# Reshaping a minibinder against adenosine 5'-phosphosulfate reductase

The starting design was a 64-residue minibinder set against adenosine 5'-phosphosulfate reductase, or possibly one domain of it, from an unclassified member of the Paracoccaceae. All structures and outcomes here were computed, so the verdicts reflect predicted interfaces and not measured affinities.

Target sequence: MLPSEKQLLVNDLNNQFRHHGATHVIDAVLMHRVLGQVAMVSSFGAESAALLHLIAITQPDTPVLFIDTNMLFVETLVYQSDLAEQLGLKNLRILRVDPATIAKHDPNNTLHKDTPDNCCHFRKTSVLKHALAPFDGWITGRKRYHGNQRAALEFFEYDAPNDKFKINPLAHWRVEDVAEYFAANNLPPHPLVAKGYPSIGCKPCTMPVGIADDVRSGRWQARAKTECGIHFEIKSLTPAEDMT

Starting binder sequence: MSKVEKLMEKLEKFLEKYGDDFKLLEQEYDEEEVKQIRLESKDGEELTYNNYFDLKEFLYTFEE

Co-folded model of the target and the binder:
Amino acid sequence: MLPSEKQLLVNDLNNQFRHHGATHVIDAVLMHRVLGQVAMVSSFGAESAALLHLIAITQPDTPVLFIDTNMLFVETLVYQSDLAEQLGLKNLRILRVDPATIAKHDPNNTLHKDTPDNCCHFRKTSVLKHALAPFDGWITGRKRYHGNQRAALEFFEYDAPNDKFKINPLAHWRVEDVAEYFAANNLPPHPLVAKGYPSIGCKPCTMPVGIADDVRSGRWQARAKTECGIHFEIKSLTPAEDMT
Amino acid sequence: MSKVEKLMEKLEKFLEKYGDDFKLLEQEYDEEEVKQIRLESKDGEELTYNNYFDLKEFLYTFEE
């Protein structure tokens, strides 16, 4: 299939699903394979359990890719294992940068301070790109309310430079939908949420809300290195953003 | 009033406003859950919502 034909397919699917929701989208990609073979990519962060539960009740054999950057909180590693077992996920895949590669490119674990984009490329983007090679696309937990650039986020995307489909089943969810879904399904929260961490990434780049109350625009530059990984685990493989 | 009953009130208002574009074919719900809501678009497309979150998500796209 040509790239232009893949873009047309995505356009047709977005129109077809314009009156549908997350469960319809997930069913279409997992049970009817309208976009071929797909995997879910999850950070197992503050909101991740909602989409993981939807995947689990639809098709628990779905490959779920989790990137262990070697810089995550122990709480996230424990949560990932416990949640996957609780949900009955049968195909969890833990992805790690090879230790020899870490020794070569970041032997002192300092890249996140000096060149955070290179740290994210090295530890997350490159690993994900290799892991996604056998898949036609991947499912993300991205939502329109996650940032200014996501106001036009759709259910289906085609990433032409990487030749991958991206699926955003929760694109239209509002912030209260996540909280309602957790309560309705008795989903366990990430343990760091109760400690003031509303968004959870790598340990060096994640700050609790009470400590980082100055994360407004005026302080953003001073904290850019410590927060470099907060939003990367759900980031798409867009050519300009994800490959840098 | 339960969250489902509030959502059904939103559906009723939606059908009053968009009755030229959508019609209700079937509704089944109780105080705790949406079991099945079926609509038909003016183009003949049948839409089915089997839970609270799917129906709510649909109705939200018309609230702007």
């Amino acid at each position: 299939m040509l790239p232009s034909e893949k873009q047309l397919l995505v356009n047709d699917l977005n129109n077809q699903f314009r009156h549908h929701g997350a469960t319809h989208v997930i069913d279409a990609v997992l049970m009817h394979r309208v976009l071929g073979q797909v995997a879910m990519v999850s950070s197992f962060g503050a909101e991740s359990a909602a989409l993981l539960h939807l995947i689990a009740i639809t098709q628990p054999d779905t490959p779920v890719l989790f990137i262990d950057t070697n810089m995550l909180f122990v709480e996230t590693l424990v949560y990932q294992s416990d949640l996957a077992e609780q949900l009955g996920l049968k195909n969890l895949r833990i992805l790690r940068v090879d230790p020899a590669t870490i020794a070569k490119h970041d032997p002192n674990n300092t890249l996140h301070k000096d060149t955070p984009d290179n740290c994210c490329h090295f530890r997350k983007t490159s690993v994900l790109k290799h892991a996604l090679a056998p898949f036609d696309g991947w499912i993300t937990g991205r939502k329109r309310y996650h940032g200014n650039q996501r106001a036009a986020l759709e259910f289906f995307e085609y990433d032409a430079p990487n030749d991958k489909f991206k699926i955003n089943p929760l694109a239209h969810w509002r912030v209260e939908d996540v909280a309602e879904y957790f309560a309705a399904n008795n989903l366990p929260p990430h343990p760091l949420v109760a400690k003031g961490y509303p968004s959870i990434g790598c340990k060096p780049c994640t700050m609790p809300v009470g400590i980082a109350d100055d994360v407004r625009s005026g302080r953003w530059q001073a904290r850019a290195k410590t927060e470099c990984g907060i939003h990367f685990e759900i980031k798409s493989l867009t050519p300009a953003e994800d490959m840098t | 009033m339960s969250k489902v009953e509030k959502l059904m009130e939103k559906l009723e208002k939606f059908l009053e406003k968009y009755g030229d574009d959508f019609k209700l074919l079937e509704q089944e719900y109780d105080e705790e859950e949406v079991k099945q809501i079926r609509l038909e678009s003016k183009d003949g497309e049948e839409l089915t919502y089997n839970n609270y979150f799917d129906l709510k998500e649909f109705l939200y796209t018309f609230e702007e």

The binder presented mainly its second helix and third strand. Along the helix, Tyr52 and Phe53 lay against target Glu180, and Lys56 paired with target Asp177 and Glu180. Binder Asp54 and Glu57 hydrogen-bonded to the start of a target helix, at Thr23 and Ala22 respectively, while binder Tyr60 and Glu63 met target Arg174.

On the strand, Glu45 formed a salt bridge with target Arg18, and the Thr48 backbone bonded to target His24. Binder Phe22, Leu47, Tyr49 and Phe58 gathered around His19 in a target loop.

## 1. Lys56 to Asp

Were the binder to take on Lys56 to Asp, the predicted result would be a loss of binding. The lysine had reached from the second helix to target Asp177 and Glu180, and with aspartate the binder could not be placed reliably. Trading those salt bridges for an acid facing acids probably explained the loss. The starting design remained the running best.

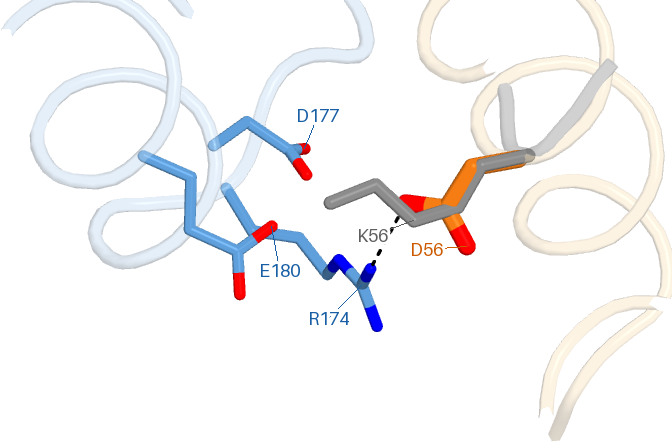
Lys56 to Asp, with the old side chain in gray, the new one in orange, and target Arg174, Asp177 and Glu180 in blue. The close-ups each come from a single predicted structure, whose polar contacts are dashed; the text follows the consensus of the predictions, so the two can differ.

## 2. Phe53 to Leu

Phe53 to Leu, computed against the running best, came out flat for binding. The ring had rested on target Glu180, Tyr181 and Ala184, whereas leucine settled against target Trp173 and Tyr181. Binder Tyr49 also drew away from target His24, and binder Glu57 from target His172. This patch seemed to accept a smaller hydrophobic group without benefit, and Phe53 stayed.

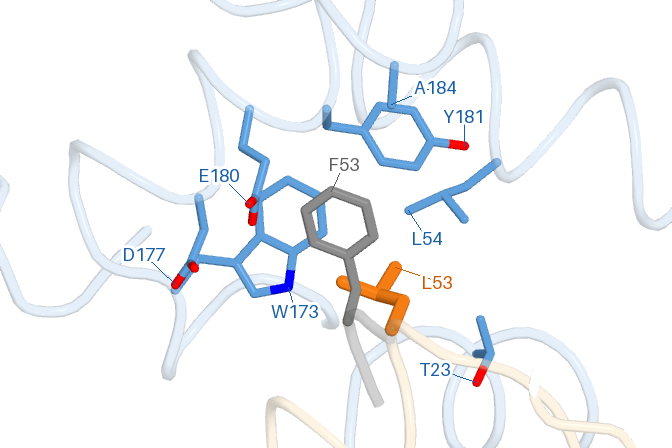
Phe53 to Leu among target residues including Trp173, Glu180, Tyr181 and Ala184.

## 3. Asp54 to Ser

In the predictions, Asp54 to Ser appeared to compromise binding. The aspartate, on the second helix, had hydrogen-bonded to target Thr23 and fitted against both Thr23 and His24. The serine variant had no dependable docked arrangement. Serine may have been too small to fill the site, and it was not retained.

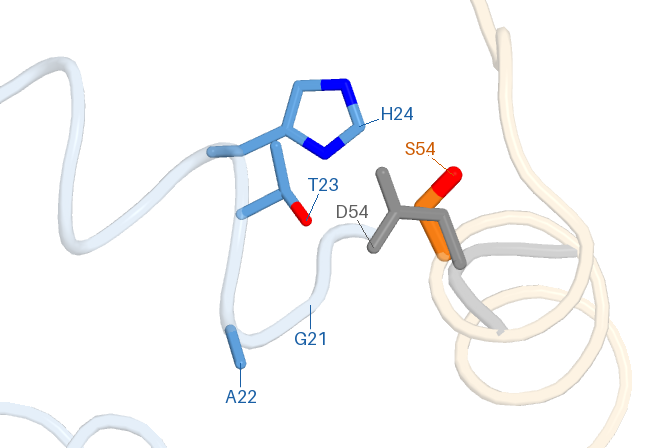
Asp54 to Ser beside target Gly21, Ala22, Thr23 and His24.

## 4. Glu31 to Pro

With Glu31 to Pro, the expected result was no change in binding. Neither residue made lasting contact with the target from this binder loop. Proline restricts the backbone, but any stiffening apparently mattered little to the interface, and the running best kept Glu31.

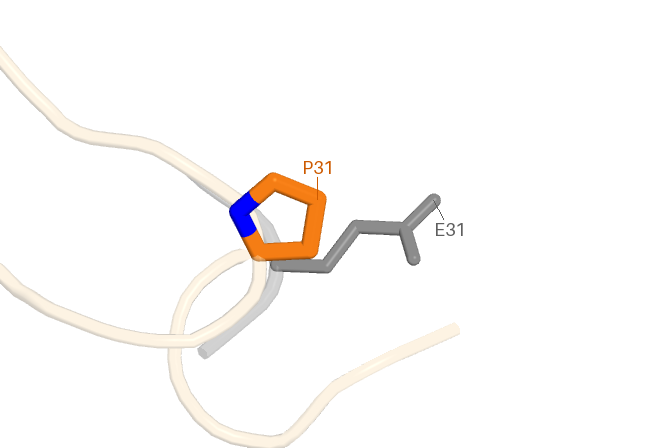
Glu31 to Pro, with no target residue near enough to draw.

## 5. Asp54 to Thr

Set against the running best, Asp54 to Thr gave a flat computed outcome. Threonine still touched target His24 but gave up the hydrogen bond and packing with target Thr23. Meanwhile, binder Tyr60 came against target Asp177 and hydrogen-bonded to it. That gain may have offset the loss, helped by a side chain close to aspartate in size. Asp54 was kept.

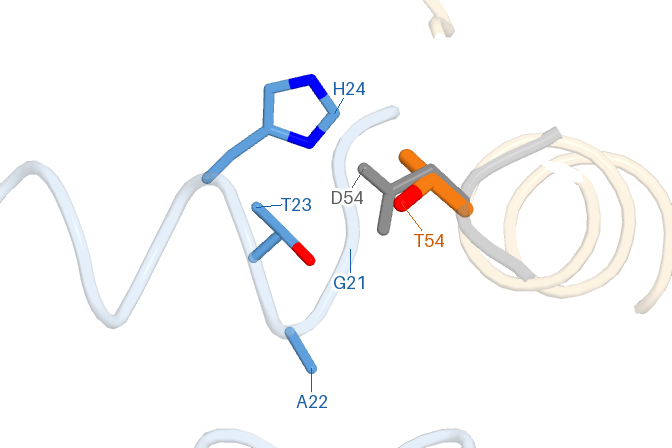
Asp54 to Thr next to target Gly21, Ala22, Thr23 and His24.

## 6. Tyr60 to Arg

As modelled, Tyr60 to Arg appeared to boost binding. Tyrosine, late in the second helix, had simply leaned on target Arg174. Arginine preserved that contact and added a salt bridge to target Asp177 and a hydrogen bond to the backbone of target His172. Elsewhere, binder Asn51 bonded to target Thr23, and binder Asp54 gained contact with target Gly21 and a bond to the Ala22 backbone.

A long side chain ending in a charged hydrogen-bond donor seemed to suit this spot well enough to outweigh the nearby positive charge of target Arg174. This variant became the running best.

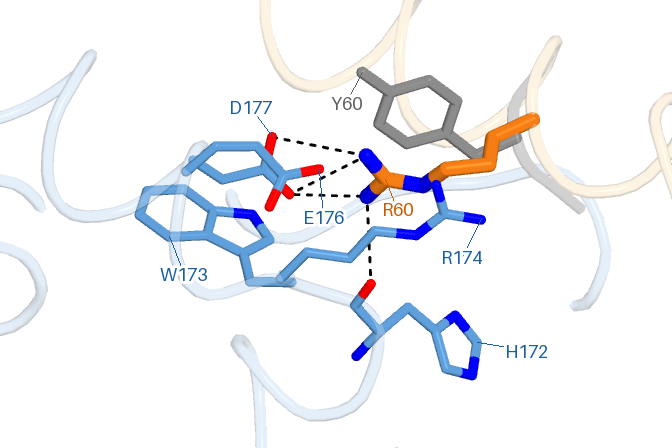
Tyr60 to Arg with target His172, Trp173, Arg174, Glu176 and Asp177.

## 7. Glu40 to Ile

Were the running best to take on Glu40 to Ile, no change in binding would be expected. Isoleucine generally suits a strand, but this position on the binder's second strand had no persistent contact with the target before or after. The replacement was dropped.

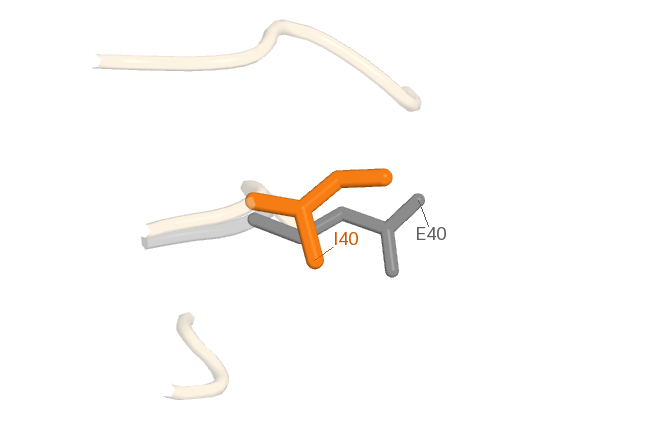
Glu40 to Ile, too far from the target for any of its residues to appear.

## 8. Asp54 to Glu

Asp54 to Glu, computed against the running best, was negative for binding. By now the aspartate nestled against target Gly21, Thr23 and His24, bonding to the backbone of Ala22 and Thr23 and the side chains of Thr23 and His24. This resembled a carboxylate capping the exposed amides at the start of a helix.

Glutamate still touched target Thr23 and His24 but made none of those bonds. Binder Glu45, Leu47 and Asn51 also lost their respective contacts with target Arg18, His19 and Thr23. The extra methylene probably pushed the surfaces out of register, and Asp54 stayed.

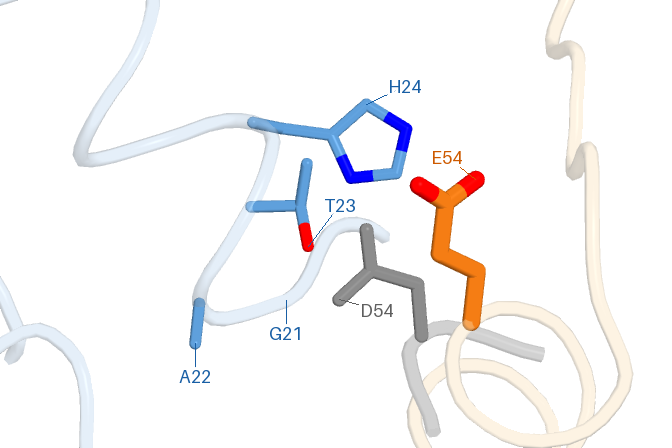
Asp54 to Glu alongside target Gly21, Ala22, Thr23 and His24.

## 9. Lys3 to Ile

In the calculations, Lys3 to Ile appeared to be neutral. The lysine, on the binder's first helix, only grazed target Ala184, and isoleucine found no regular partner. There seemed to be little at stake here, and Lys3 remained.

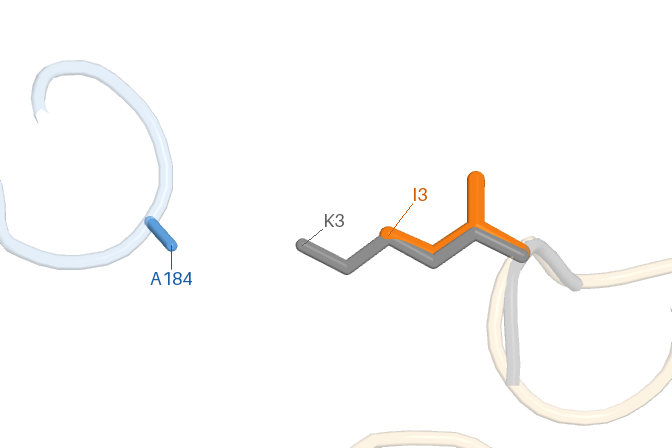
Lys3 to Ile near target Ala184.

## 10. Phe62 to Ile

For Phe62 to Ile, the predicted result was unchanged binding. In the running best, this ring at the end of the second helix lay against target His19. Isoleucine hardly reached that histidine, while binder Thr61 gained contact with target His172. The changes may have balanced, and the replacement was not carried forward.

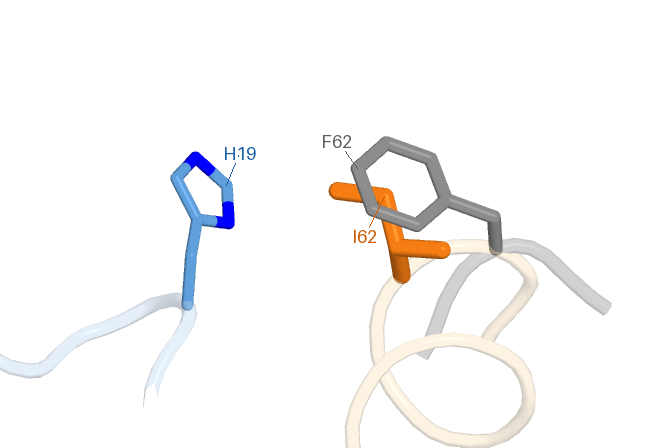
Phe62 to Ile beside target His19.

## 11. Phe22 to Tyr

Compared with the running best, Phe22 to Tyr was computed to be flat for binding. Either ring, projecting from the first strand, only brushed target His19. Binder Thr61 gained packing and a hydrogen bond with that histidine, while binder Leu47 lost its packing there and Tyr49 its bond to the histidine's backbone. The salt bridge from binder Glu45 to target Arg18 also went. The contacts seemed to reshuffle without net benefit, and Phe22 was retained.

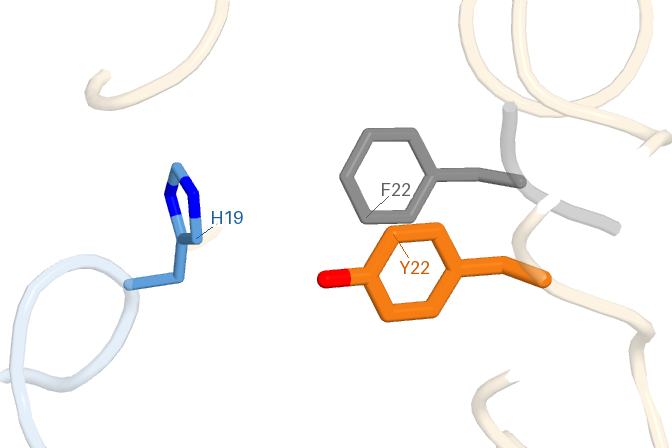
Phe22 to Tyr next to target His19.

## 12. Glu45 to Ala

By prediction, Glu45 to Ala appeared to weaken binding. Trimming this third-strand side chain removed its salt bridge to target Arg18. Binder Leu47 also left target His19, and binder Glu57 lost its hydrogen bond and packing with target His172. Since the same bridge had vanished without penalty in the Tyr22 variant, the cost probably reflected the missing charge or the combined, uncompensated losses. Glu45 stayed.

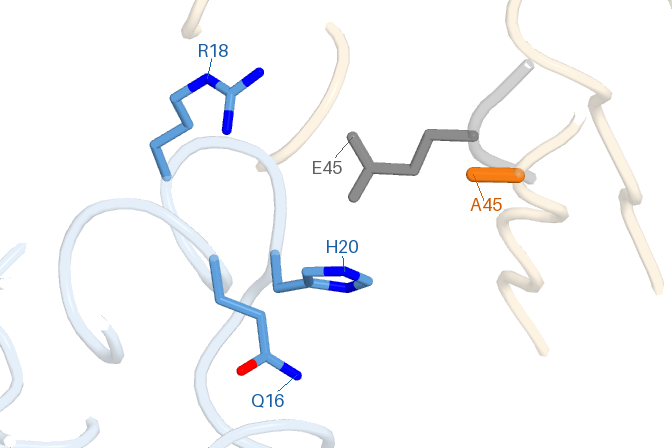
Glu45 to Ala with target Gln16, Arg18 and His20.

## 13. Asp54 to Ile

Were the binder to adopt Asp54 to Ile, a loss of binding would be expected. The aspartate's hydrogen bonds to target Ala22, Thr23 and His24 gave way to a complex too uncertain to interpret. Isoleucine branches like the tolerated threonine but is larger and has no hydroxyl, which suggested that the site needed polarity as well as a close fit. The running best stood.

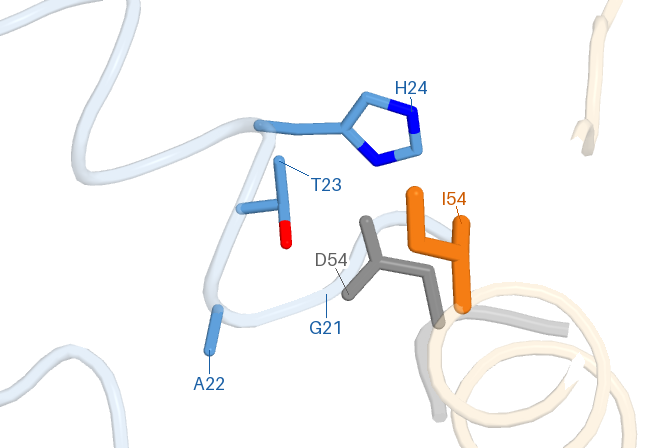
Asp54 to Ile shown with target Gly21, Ala22, Thr23 and His24.

## 14. Glu57 to Ile

Glu57 to Ile, computed against the running best, was strongly positive for binding. The glutamate, midway along the second helix, had touched target Gly21 and His172 and bonded to His172 and the Ala22 backbone. Isoleucine instead tucked against target His172, Trp173 and Asp177. Binder Leu47 gained contact with target His20, while binder Asp54 lost its bond to target His24.

A hydrophobic group probably suited these target rings better, avoiding the cost of burying a carboxylate near target Asp177. Hydrogen bonds do not always repay the cost of stripping water from a charge. This variant, carrying Ile57 and Arg60, became the running best.

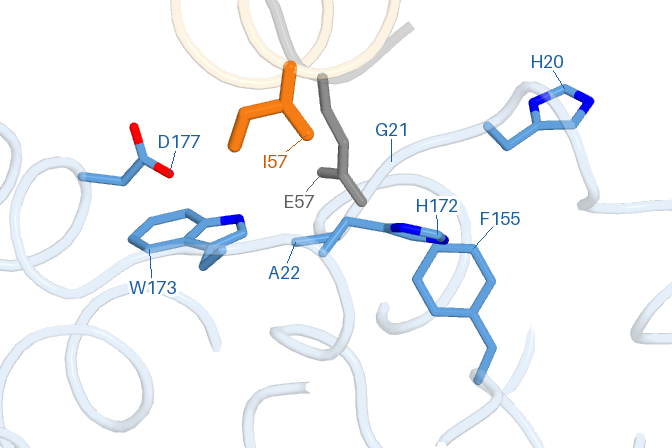
Glu57 to Ile among target residues including Gly21, Ala22, Phe155, His172, Trp173 and Asp177.

## 15. Arg60 to Tyr

As modelled, Arg60 to Tyr appeared to compromise binding severely. The restored tyrosine still lay on target Arg174 but lacked the salt bridge to target Asp177 and the bond to the target His172 backbone. Those polar interactions seemed to remain important with Ile57 present, and Arg60 was kept.

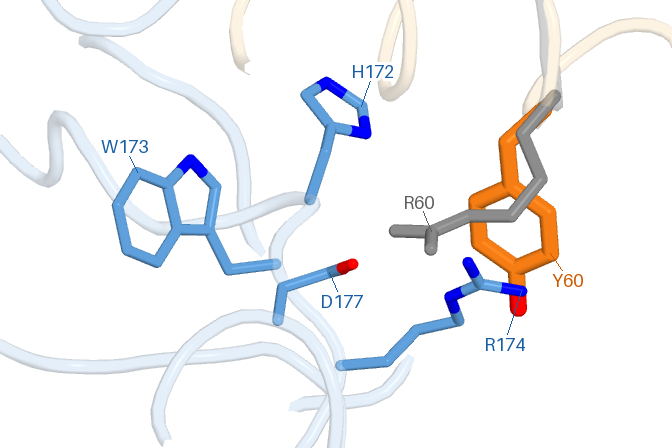
Arg60 to Tyr beside target His172, Trp173, Arg174 and Asp177.

## 16. Leu47 to Asn

With Leu47 to Asn, the predicted result was no change in binding. Leucine had spanned target His19 and His20 from the third strand. Asparagine touched only His20 but hydrogen-bonded to it, and binder Thr61 came against target His172. A polar contact apparently could stand in for some packing here, and the running best kept Leu47.

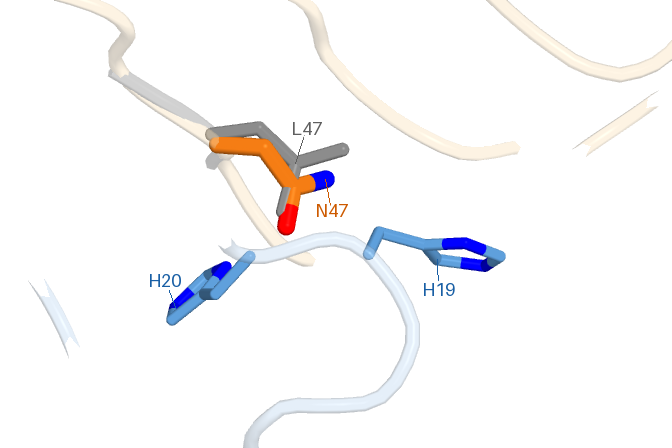
Leu47 to Asn next to target His19 and His20.

## The resulting design and what the target wants

The best design overall carried Glu57 to Ile and Tyr60 to Arg. It was predicted to bind far better than the start, with a confidently modelled interface.

Final binder sequence: MSKVEKLMEKLEKFLEKYGDDFKLLEQEYDEEEVKQIRLESKDGEELTYNNYFDLKIFLRTFEE

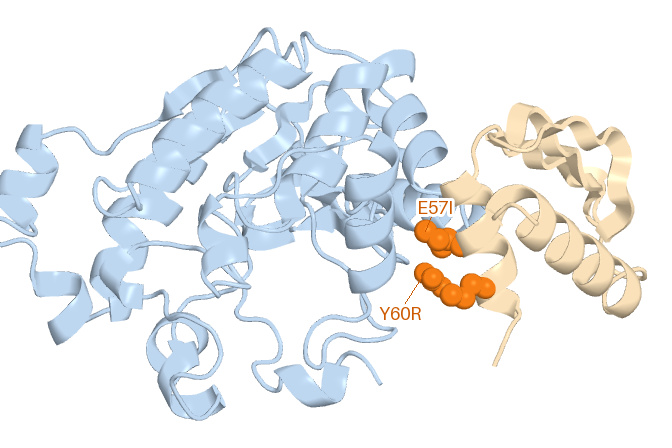
The whole final complex, with the target in pale blue, the binder in pale orange and the side chains that differ from the start as orange spheres.

The predictions favored an interface carried by the binder's second helix. They preferred positive side chains, Lys56 and Arg60, facing the acidic patch of target Asp177 and Glu180, with hydrophobic Ile57 against target His172 and Trp173. Either Phe or Leu served at binder position 53, beside target Tyr181. Position 54 called for a compact polar residue at the start of the target helix, namely aspartate, though threonine matched it in the starting design.

Along the target loop from Arg18 to His20, the predictions favored keeping binder Glu45 and tolerated the replacements tried at positions 22, 47 and 62. Changes at binder positions with little or no target contact brought nothing. The computed outcomes argued against an acid at 56 or 57, tyrosine at 60, alanine at 45, and serine, glutamate or isoleucine at 54.